# Substitutions at the interface of a nanobody designed against TsaB

The starting design was a 122-residue nanobody (VHH) modelled against a largely helical face of TsaB, the dimerization subunit of the tRNA threonylcarbamoyltransferase complex, from Chitinophagaceae. All structures and binding effects described here were computed, not measured.

Target sequence: MSLILNIDTASEKAHVSFANDGKVISVLYSNLQKEHASFVQSAIQQLEKNTGIVLSKIDAVAVTAGPGSYTGLRVGMASAKGICYALQKPLIAIKTLEMMAASAILFLKETDNDLLLCPMMDARRMEVFTAIYKQSLQIVLEPCAMILDEMSFKNELLEKEILFFGNGSFKWEKICINKNARFRHIENEPEALSTLSNKYFLKNNFASLAYSEPFYLKEFQFVNPDKKY

Starting nanobody: QVQLQESGGGLVQAGGSLRLSCAASGRTDSIDVMGWFRQAPGKEREFVAAVLWLIKYKYNADSVKGRFTISRDNAKNTVSLQMNSLKPEDTAVYYCAALVVDLSPTDDTQYWGQGTQVTVSS

Structure prediction before any mutation:
Amino acid sequence: MSLILNIDTASEKAHVSFANDGKVISVLYSNLQKEHASFVQSAIQQLEKNTGIVLSKIDAVAVTAGPGSYTGLRVGMASAKGICYALQKPLIAIKTLEMMAASAILFLKETDNDLLLCPMMDARRMEVFTAIYKQSLQIVLEPCAMILDEMSFKNELLEKEILFFGNGSFKWEKICINKNARFRHIENEPEALSTLSNKYFLKNNFASLAYSEPFYLKEFQFVNPDKKY
Amino acid sequence: QVQLQESGGGLVQAGGSLRLSCAASGRTDSIDVMGWFRQAPGKEREFVAAVLWLIKYKYNADSVKGRFTISRDNAKNTVSLQMNSLKPEDTAVYYCAALVVDLSPTDDTQYWGQGTQVTVSS
């Protein structure tokens, strides 16, 4: 049983939700005119009003950890870590590309075990942040930055159909001629993030050592320069 | 590098008030969270209050809600804790803390002050 605060400020349209056992109870979205920082503060207050749940009752905070807007990621991560620090609750970090793949799974509604999922985020010019997942979310291509050309994904497209989506997929579509490539518009879903964060919670897959250890971490253990997510 | 200096502790009677201050120096533009923790004799260090710098969100522990107010002075890089309606149970060493958040979820740097004693007499 879990009660999780979920924060996604990685994309232009942010959302914040309370979820119980992976099911969204209440969600607020940013509009295009609000700054991410003011949105997260007001959304948490409104979530408490909407649900009657005080923030101190949550079991964990989940945050999209990137890639994404630098300003958005900064706001989301600082908010999430600040709340975890204050409440002494675990942090769940979820890669943006994995959350996008989970949204695609919800969008498809039916499992095609052979269809691979390739979320793509625009990184300017012909570069994208991308990964390839099976519909189980097993990684086929590790999250990476990639400069797109006509040879991109050649080996992966030999054997399998791949669904390409996300705001980086449009420039890929213009140069891709492979019949195994499919293209769809898929929105990021709060239920994708909440479903993932619940799975991470049940497996104790927590990110920050600072709040999962005694709050004296700096005094006793100093260096973690290259930690993986 | 961030250095933290607490002030304002002391002895006060139950029902009284104190105001703690914490001045930050060094690379203060990198601070994401500032707050207060306390440690009573024989107990674990516990959270009291924090302000999230970027979004200006404030949070108090349930045990001090309605009695303690954290506030921020941007011009002086100072965080203050106004402590009202003090109880003997509030007797503790109060530590100022600062967190510098890394976008990597596992790479944070915490800074701590030396602590200031608050003693609430019956």
């Amino acid at each position: 049983m879990s009660l999780i605060l979920n924060i996604d400020t990685a994309s232009e349209k942010a959302h914040v939700s309370f979820a119980n056992d992976g099911k969204v109870i209440s969600v607020l979205y940013s509009n295009l005119q609000k700054e991410h920082a003011s949105f997260v503060q007001s959304a948490i207050q409104q979530l408490e009003k909407n649900t009657g749940i005080v923030l101190s009752k949550i079991d964990a905070v989940a945050v999209t950890a990137g890639p994404g807007s630098y300003t958005g990621l900064r706001v989301g991560m600082a908010s999430a870590k600040g709340i975890c620090y204050a409440l002494q609750k675990p942090l769940i970090a979820i890669k943006t590309l994995e959350m996008m793949a989970a949204s695609a799974i919800l969008f498809l509604k039916e499992t095609d075990n052979d269809l691979l999922l390739c979320p793509m985020m625009d990184a300017r010019r012909m570069e994208v942040f991308t990964a390839i997942y099976k519909q189980s979310l097993q990684i086929v291509l590790e999250p990476c930055a990639m400069i797109l050309d006509e040879m991109s994904f050649k080996n992966e497209l030999l054997e399998k159909e791949i669904l390409f989506f996300g705001n980086g997929s449009f420039k890929w579509e213009k140069i891709c001629i492979n019949k195994n490539a499919r293209f769809r518009h898929i929105e990021n879903e709060p239920e994708a993030l909440s479903t993932l964060s619940n799975k991470y919670f049940l497996k104790n897959n927590f990110a920050s050592l600072a709040y999962s250890e005694p709050f004296y971490l700096k005094e006793f253990q100093f260096v973690n320069p290259d930690k993986k997510y | 590098q961030v250095q933290l200096q607490e002030s304002g502790g002391g002895l006060v009677q139950a029902g009284g008030s104190l105001r703690l201050s914490c001045a930050a120096s060094g690379r203060t533009d990198s601070i994401d969270v500032m707050g207060w923790f306390r440690q009573a004799p024989g107990k674990e260090r516990e959270f009291v209050a924090a302000v999230l710098w970027l979004i200006k969100y404030k949070y108090n522990a349930d045990s001090v809600k309605g009695r303690f107010t954290i506030s921020r002075d941007n011009a002086k890089n100072t965080v203050s804790l106004q402590m009202n309606s003090l109880k003997p149970e509030d007797t503790a060493v109060y530590y100022c803390a600062a967190l510098v958040v890394d976008l990597s979820p596992t790479d944070d740097t915490q800074y701590w002050g030396q602590g200031t004693q608050v003693t609430v007499s019956s």

Residues are numbered sequentially along each chain, without an antibody scheme. The binder's CDR3 lay along the target helix bearing Arg74, Lys81 and Tyr85, where it hydrogen-bonded through its backbone and formed a salt bridge from Asp108 to target Lys81. In CDR1, Asp32 paired with target Arg74. CDR2 covered mostly small or nonpolar target residues, including Ala37, Val40, Val75 and Ala86, and the framework reached target Phe215 and Tyr216.

Each variant was built on and compared with the baseline, the best design up to that point. All substitutions were in the binder.

## 1. Leu103 to Tyr, Thr106 to Val

In CDR3, Leu103 rested against target Tyr70, Leu73 and Arg74, while Thr106 grazed target Lys81 and Ala207. Predicted binding was sharply reduced, and the variant was discarded. No reliable pose emerged. The larger, more polar tyrosine may have fitted the leucine's site poorly, although its effect could not be separated from the valine's.

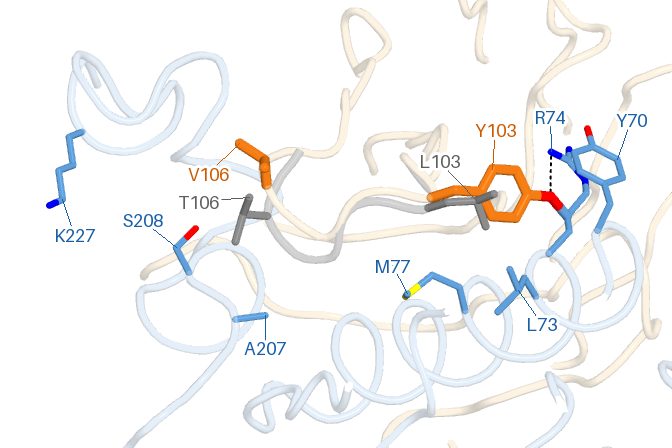
Leu103 to Tyr and Thr106 to Val near target Tyr70, Leu73, Arg74 and Ala207, with old side chains gray, new ones orange and target residues blue. Each close-up shows one of several predicted models, with close polar atoms joined by dashes; some don't hold up in repeat predictions, and the text doesn't count them.

## 2. Leu54 to Ile, Asp108 to Ser, Gln110 to Thr

Leu54 in CDR2 contacted target Val75. In CDR3, Asp108 paired with target Lys81, and Gln110 lightly touched target Tyr85, Phe215 and Lys218. The predicted effect was strongly negative, so the baseline stood. The pose was uncertain, but serine cannot form a salt bridge, which made the loss of charge at position 108 a plausible cause.

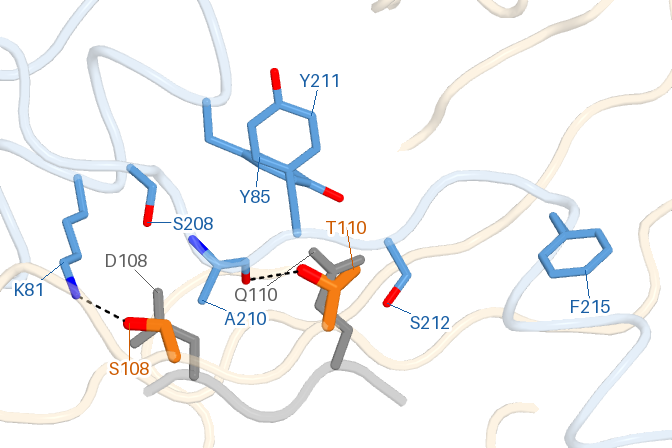
Gln110 to Thr and Asp108 to Ser beside target Lys81, Tyr85 and Phe215.

## 3. Pro105 to Trp, Thr106 to Asp

Pro105 sat against target Ala93 and hydrogen-bonded through its backbone to target Lys81, whereas neighbouring Thr106 made only marginal contact. This variant underperformed in silico and was dropped. It could not be placed with confidence. Tryptophan may have been too bulky for the proline's space, with the added charge another possible factor.

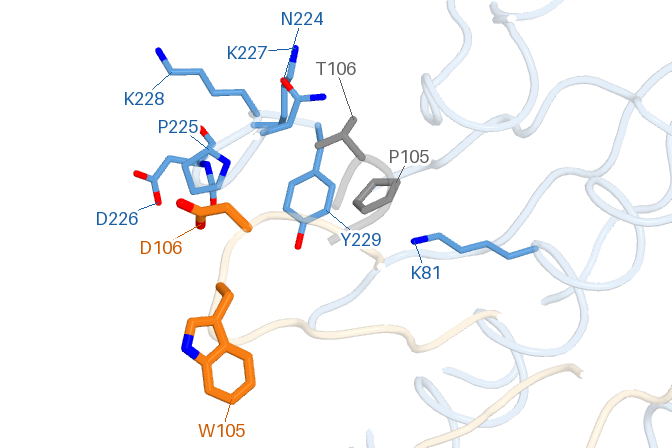
Pro105 to Trp and Thr106 to Asp, laid onto the baseline pose near target Lys81 and Asn224 through Tyr229.

## 4. Pro105 to Ile, Asp108 to Ile

Both original residues engaged target Lys81, Pro105 through its backbone and Asp108 through its carboxylate. The pair of isoleucines was predicted to diminish binding greatly and was not kept. Without a dependable pose, the cause remained tentative, but a hydrocarbon at position 108 would have deprived the lysine of its charge partner.

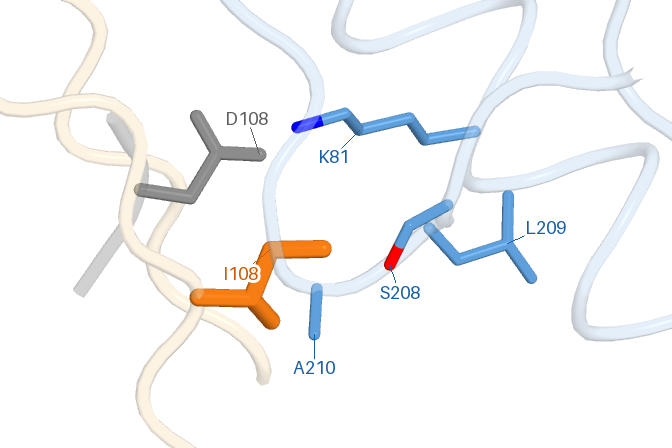
Asp108 to Ile with target Lys81, Ser208, Leu209 and Ala210.

## 5. Ser104 to Asn, Pro105 to Ile, Thr106 to Ser

The backbones of Ser104 and Pro105 hydrogen-bonded to target Lys81, and Thr106 brushed target Lys81 and Ala207. Predicted binding was essentially unchanged, and the starting design remained the baseline.

Ile105 kept the backbone bond and met target Met77 and Ala207, while Asn104 lost its bond and Ser106 skimmed target Ser208. Elsewhere, binder Tyr59 and Gln110 gained contacts and Arg45 lost its hold on target Tyr216, so gains and losses may have cancelled. Isoleucine was thus tolerable at 105 in this setting, pointing to Asp108 to Ile as the likelier liability in variant 4.

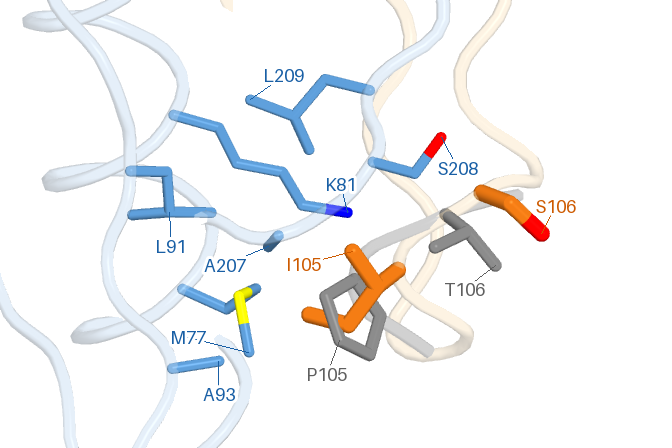
Pro105 to Ile and Thr106 to Ser among target Met77, Lys81, Ala207 and Ser208.

## 6. Leu99 to Gln, Pro105 to Leu

Leu99, near the start of CDR3, lay against target Tyr85, and Pro105 contacted target Ala93 and Lys81. The variant underperformed by a wide margin in silico and was set aside. Its pose was unresolved. A polar amide may have been a poorer partner for the tyrosine ring, though leucine at 105 could also have altered the loop.

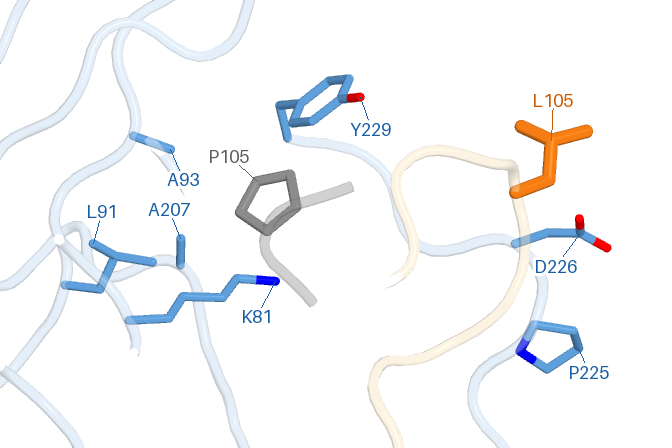
Pro105 to Leu, laid onto the baseline pose near target Lys81, Leu91, Ala93 and Ala207.

## 7. Leu52 to Arg, Tyr57 to Arg, Pro105 to Leu

In CDR2, Leu52 covered target Ser79 and Gly82, and Tyr57 leaned on target Ile44 and Leu55. Pro105 adjoined target Ala93 and Lys81. The predicted effect was negative, leaving the baseline in place. No trustworthy pose was obtained. Two long, charged side chains would probably have been costly to bury against this uncharged surface, but they were not tested apart from Leu105.

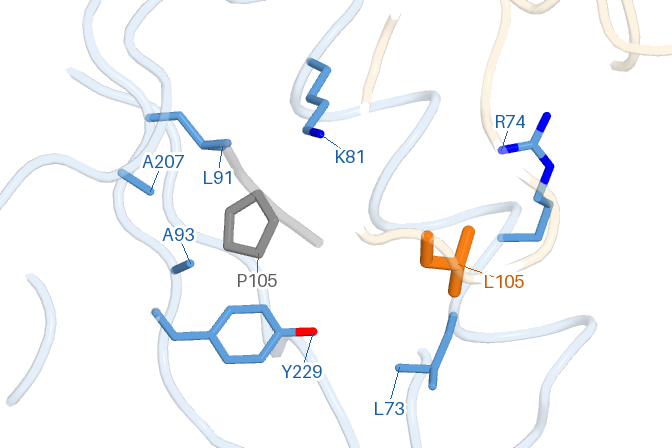
Pro105 to Leu, superimposed on the baseline pose with target Leu73, Arg74, Lys81 and Ala93.

## 8. Ile55 to Ser, Ser104 to Ile, Thr106 to Glu

Ile55 in CDR2 nestled among target Ala37, Val40 and Ser79. Ser104 made a backbone bond to target Lys81, which Thr106 only grazed. Predicted binding was greatly reduced, and none of the substitutions was retained. The variant had no well-defined pose. Small, polar serine may have left the isoleucine's site underfilled, although either CDR3 change could have contributed.

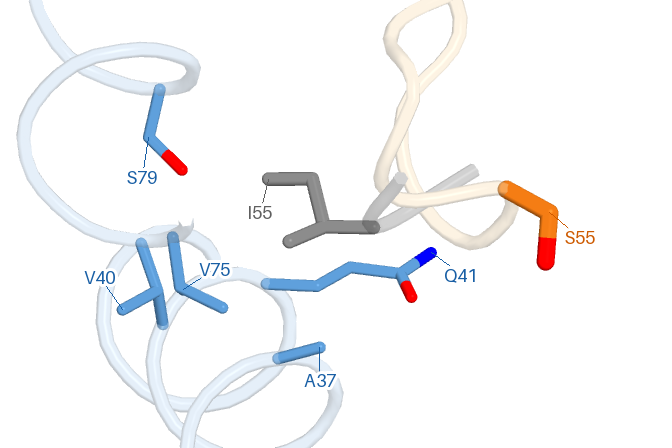
Ile55 to Ser, laid onto the baseline pose beside target Ala37, Val40, Gln41 and Ser79.

## 9. Ser104 to Asp, Thr106 to Asn, Gln110 to Ile

Ser104 bonded through its backbone to target Lys81. Thr106 lay loosely by target Lys81 and Ala207, as did Gln110 by target Tyr85, Phe215 and Lys218. Predicted binding was improved, and this variant became the baseline.

The pose shifted. Asp104 preserved the backbone bond, Asn106 settled against target Ala207 and hydrogen-bonded to the backbone of target Ser208, and Ile110 met target Tyr85 and Ala210. Binder Asp108 gained a hydrogen bond to target Tyr85, while binder Arg45 left target Tyr216. The benefit probably came from engaging two marginal positions, one with a hydrogen-bonding amide and one with a nonpolar branch, but no substitution was isolated.

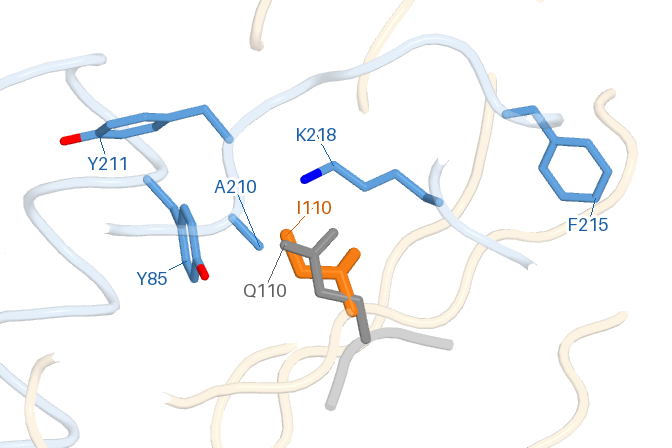
Gln110 to Ile with target Tyr85, Ala210, Phe215 and Lys218.

## 10. Leu54 to Ile, Tyr57 to Ser

In the new baseline, these CDR2 residues touched target Arg74 and Leu55, respectively. The variant outperformed the baseline in silico, and both substitutions were carried forward.

Ile54 lay against target Val75 and Ala78, and Ser57 just reached target Gln41. Isoleucine's branching may have suited the nonpolar helix face, while the contacts did not explain any benefit from serine. The result also made Leu54 to Ile a less likely cause of the loss in variant 2.

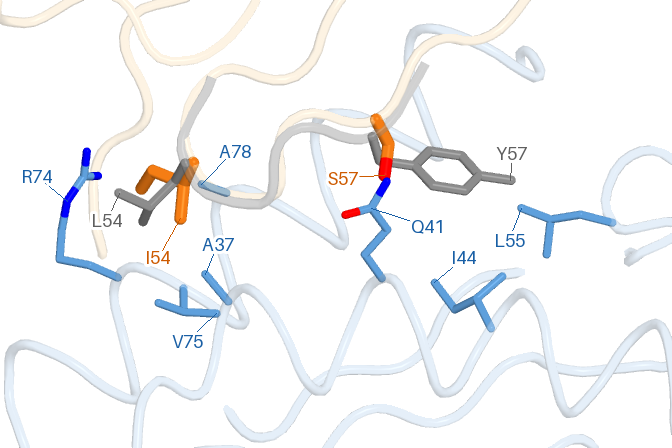
Leu54 to Ile and Tyr57 to Ser near target Gln41, Leu55, Arg74, Val75 and Ala78.

## 11. Gly35 to Leu, Trp53 to Phe, Asp102 to Ser

Neither Gly35 in CDR1 nor Trp53 in CDR2 touched the target consistently, and Asp102 in CDR3 used its backbone to bond to target Lys81. Together the substitutions were predicted to boost binding, and all three entered the baseline.

Leu35 reached target Tyr85, Ser102 kept the backbone bond, and Phe53 still lacked a stable contact. Binder Ile54 added contact with target Arg74, while binder Pro105 lost its bond to target Lys81. New nonpolar packing against the tyrosine was the most visible explanation, though the other two changes may have helped.

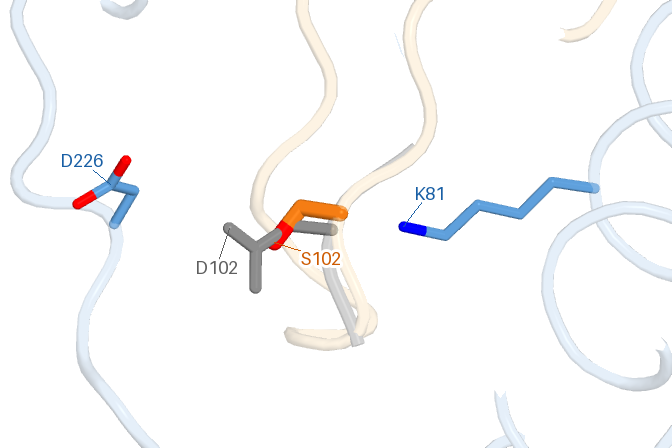
Asp102 to Ser with target Lys81 and Asp226.

## 12. Val33 to Gly, Leu99 to Pro, Asp108 to Glu

Val33 in CDR1 brushed target Gly82, Leu99 contacted target Tyr85, and Asp108 engaged both target Lys81 and Tyr85. A large negative effect was predicted, and the variant was rejected.

Gly33 made no steady contact, and Pro99 still met the tyrosine. Glu108 kept the charge but turned to target Ser208 and Ala210, abandoning both former partners. The salt bridge from binder Asp32 to target Arg74 also disappeared, along with some CDR2 packing. Glutamate may have been too long for the original geometry, while glycine and proline could have disturbed the loop backbones.

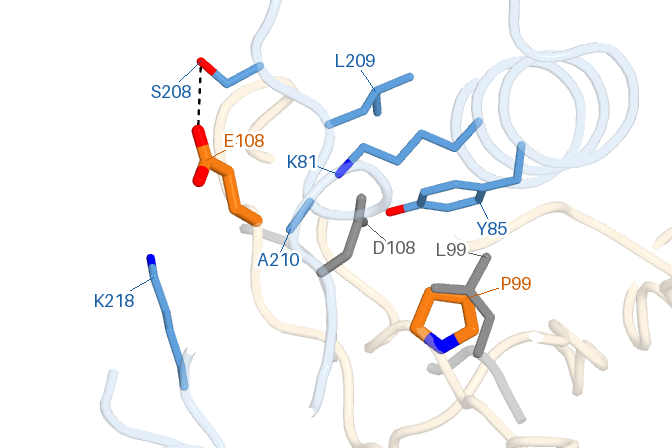
Asp108 to Glu and Leu99 to Pro near target Lys81, Tyr85, Ser208 and Ala210.

## 13. Leu35 to His, Asp107 to Tyr

Leu35 pressed against target Tyr85, and Asp107 in CDR3 made glancing contact with target Lys81. Predicted binding was reduced, so variant 11 remained the baseline.

His35 scarcely reached the target tyrosine. Tyr107 gained a backbone bond to target Lys81, and binder Ile55 picked up target Gln41. Weaker packing at position 35 may have outweighed these gains, although removing an acid near the lysine could also have mattered.

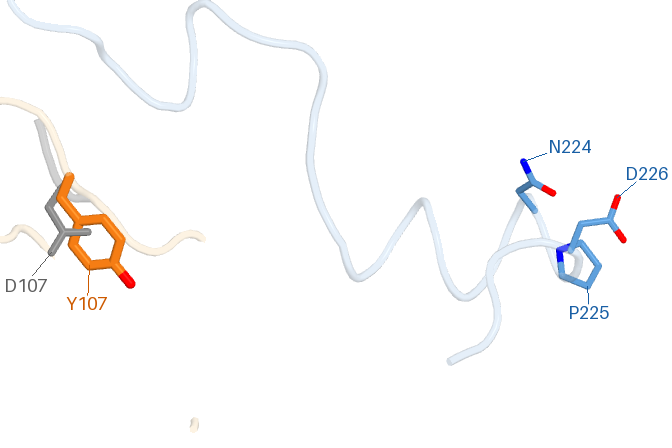
Asp107 to Tyr beside target Asn224, Pro225 and Asp226.

## 14. Leu103 to Trp, Asp107 to Tyr, Asp108 to Trp

Leu103 occupied the patch formed by target Tyr70, Leu73 and Arg74. Asp107 grazed target Lys81, while Asp108 paired with it and bonded to target Tyr85. The three aromatics were predicted to diminish binding severely and were not adopted.

Trp103 exchanged target Arg74 for Lys227, and Tyr107 again made a backbone bond to target Lys81. Trp108 covered target Lys81, Tyr85 and Leu91 without the aspartate's polar interactions. Binder Phe37 gained contact with target Tyr85, but Val101 lost its bond to target Arg74 and Asn106 its packing against target Ala207. Added bulk apparently could not replace a well-placed charge and hydrogen bonds.

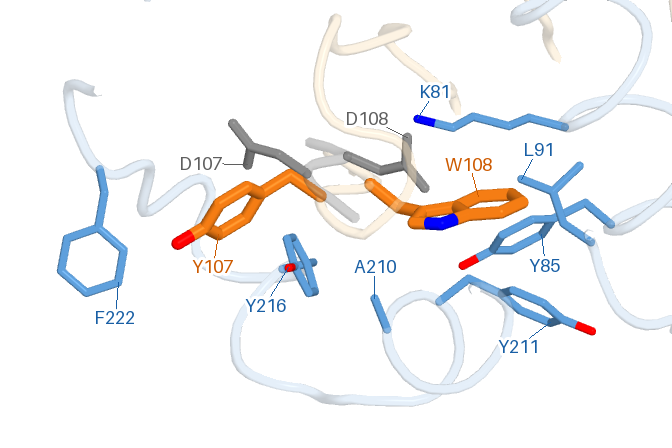
Asp108 to Trp and Asp107 to Tyr with target Lys81, Tyr85 and Leu91.

## 15. Ile55 to Pro, Leu99 to Tyr, Asn106 to His

Ile55 contacted target Ala37, Val40 and Ser79, Leu99 met target Tyr85, and Asn106 engaged target Ala207 and Ser208. In silico, the variant underperformed substantially, and the baseline was kept.

In a shifted pose, Pro55 touched target Gln41 and Ser79, and binder Ile54 moved from target Arg74 toward Ala37 and Ser79. Tyr99 and His106 retained their packing partners, but the hydrogen bond to target Ser208 was gone. That loss and the rearranged CDR2 contacts were both plausible causes.

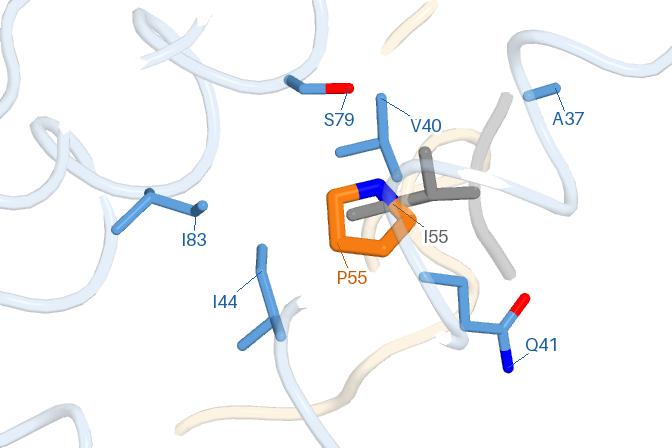
Ile55 to Pro among target Ala37, Val40, Gln41 and Ser79.

## 16. Ala50 to Thr, Pro105 to Gly

Ala50 in CDR2 lightly touched target Ala86, and Pro105 rested on target Met77 and Ala93. The predicted effect was strongly negative, and neither substitution was kept.

Thr50 remained marginal, near target Gly82 and Ala86, and Gly105 had no stable contact. As the pose shifted, binder Ser102 and Asp104 lost their backbone bonds to target Lys81, and Asn106 came away from target Ala207. Glycine probably removed packing and loosened the loop, which would fit the earlier tolerance of isoleucine, although a role for Thr50 was not excluded.

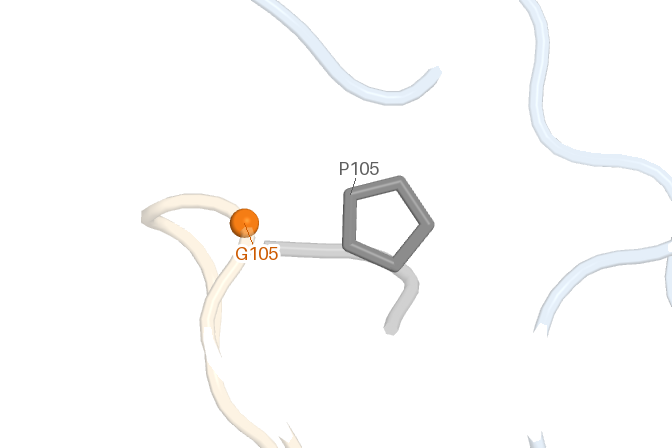
Pro105 to Gly, with the baseline binder laid onto the new pose and no target residue near enough to be drawn.

## The resulting design and what the predictions favored

Variant 11 was the best design overall, with predicted binding greatly improved over the start. It carried Gly35 to Leu, Trp53 to Phe, Leu54 to Ile, Tyr57 to Ser, Asp102 to Ser, Ser104 to Asp, Thr106 to Asn and Gln110 to Ile.

Final nanobody: QVQLQESGGGLVQAGGSLRLSCAASGRTDSIDVMLWFRQAPGKEREFVAAVLFIIKSKYNADSVKGRFTISRDNAKNTVSLQMNSLKPEDTAVYYCAALVVSLDPNDDTIYWGQGTQVTVSS

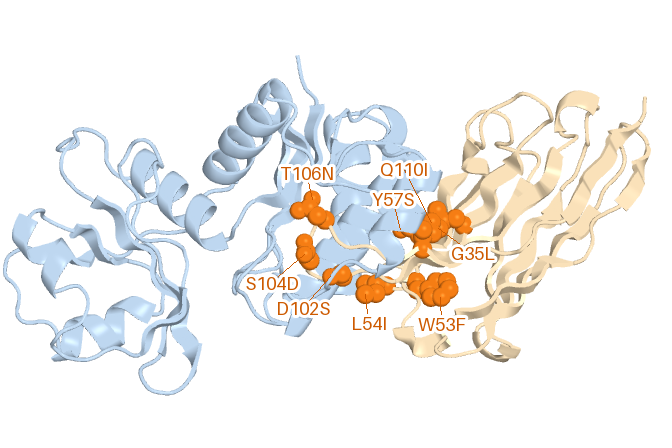
The whole final complex, with the target pale blue, the binder pale orange and side chains that differ from the start as orange spheres.

The final interface was confidently modelled, but because substitutions came in groups, preferences at single positions remained inferences. The predictions favored a binder that gave polar partners to the target helix's two basic residues. Target Lys81 took a short acid, Asp108, and backbone bonds from binder positions 102 and 104, where both serine and aspartate supported the bond. Target Arg74 took Asp32 and the backbone of Val101. Nearby, an asparagine at binder position 106 reached the backbone of target Ser208.

Around these anchors, the predictions favored medium-sized aliphatic side chains: Leu35 and Leu99 against target Tyr85, Leu52 over target Gly82, Ile54 against target Val75, Ile55 against target Ala37 and Val40, and Leu103 against target Tyr70 and Leu73. Position 105 suited proline, with isoleucine tolerated in one setting. Binder Phe47 and Tyr59 supplied aromatic packing around target Ala86.

The predictions disfavored every variant that replaced Asp108, even with glutamate. They also argued against aromatics at binder positions 103 and 107, glycine, leucine or tryptophan at 105, proline at 55 or 99, and polar or charged side chains at the packing positions 35, 52, 55 and 99.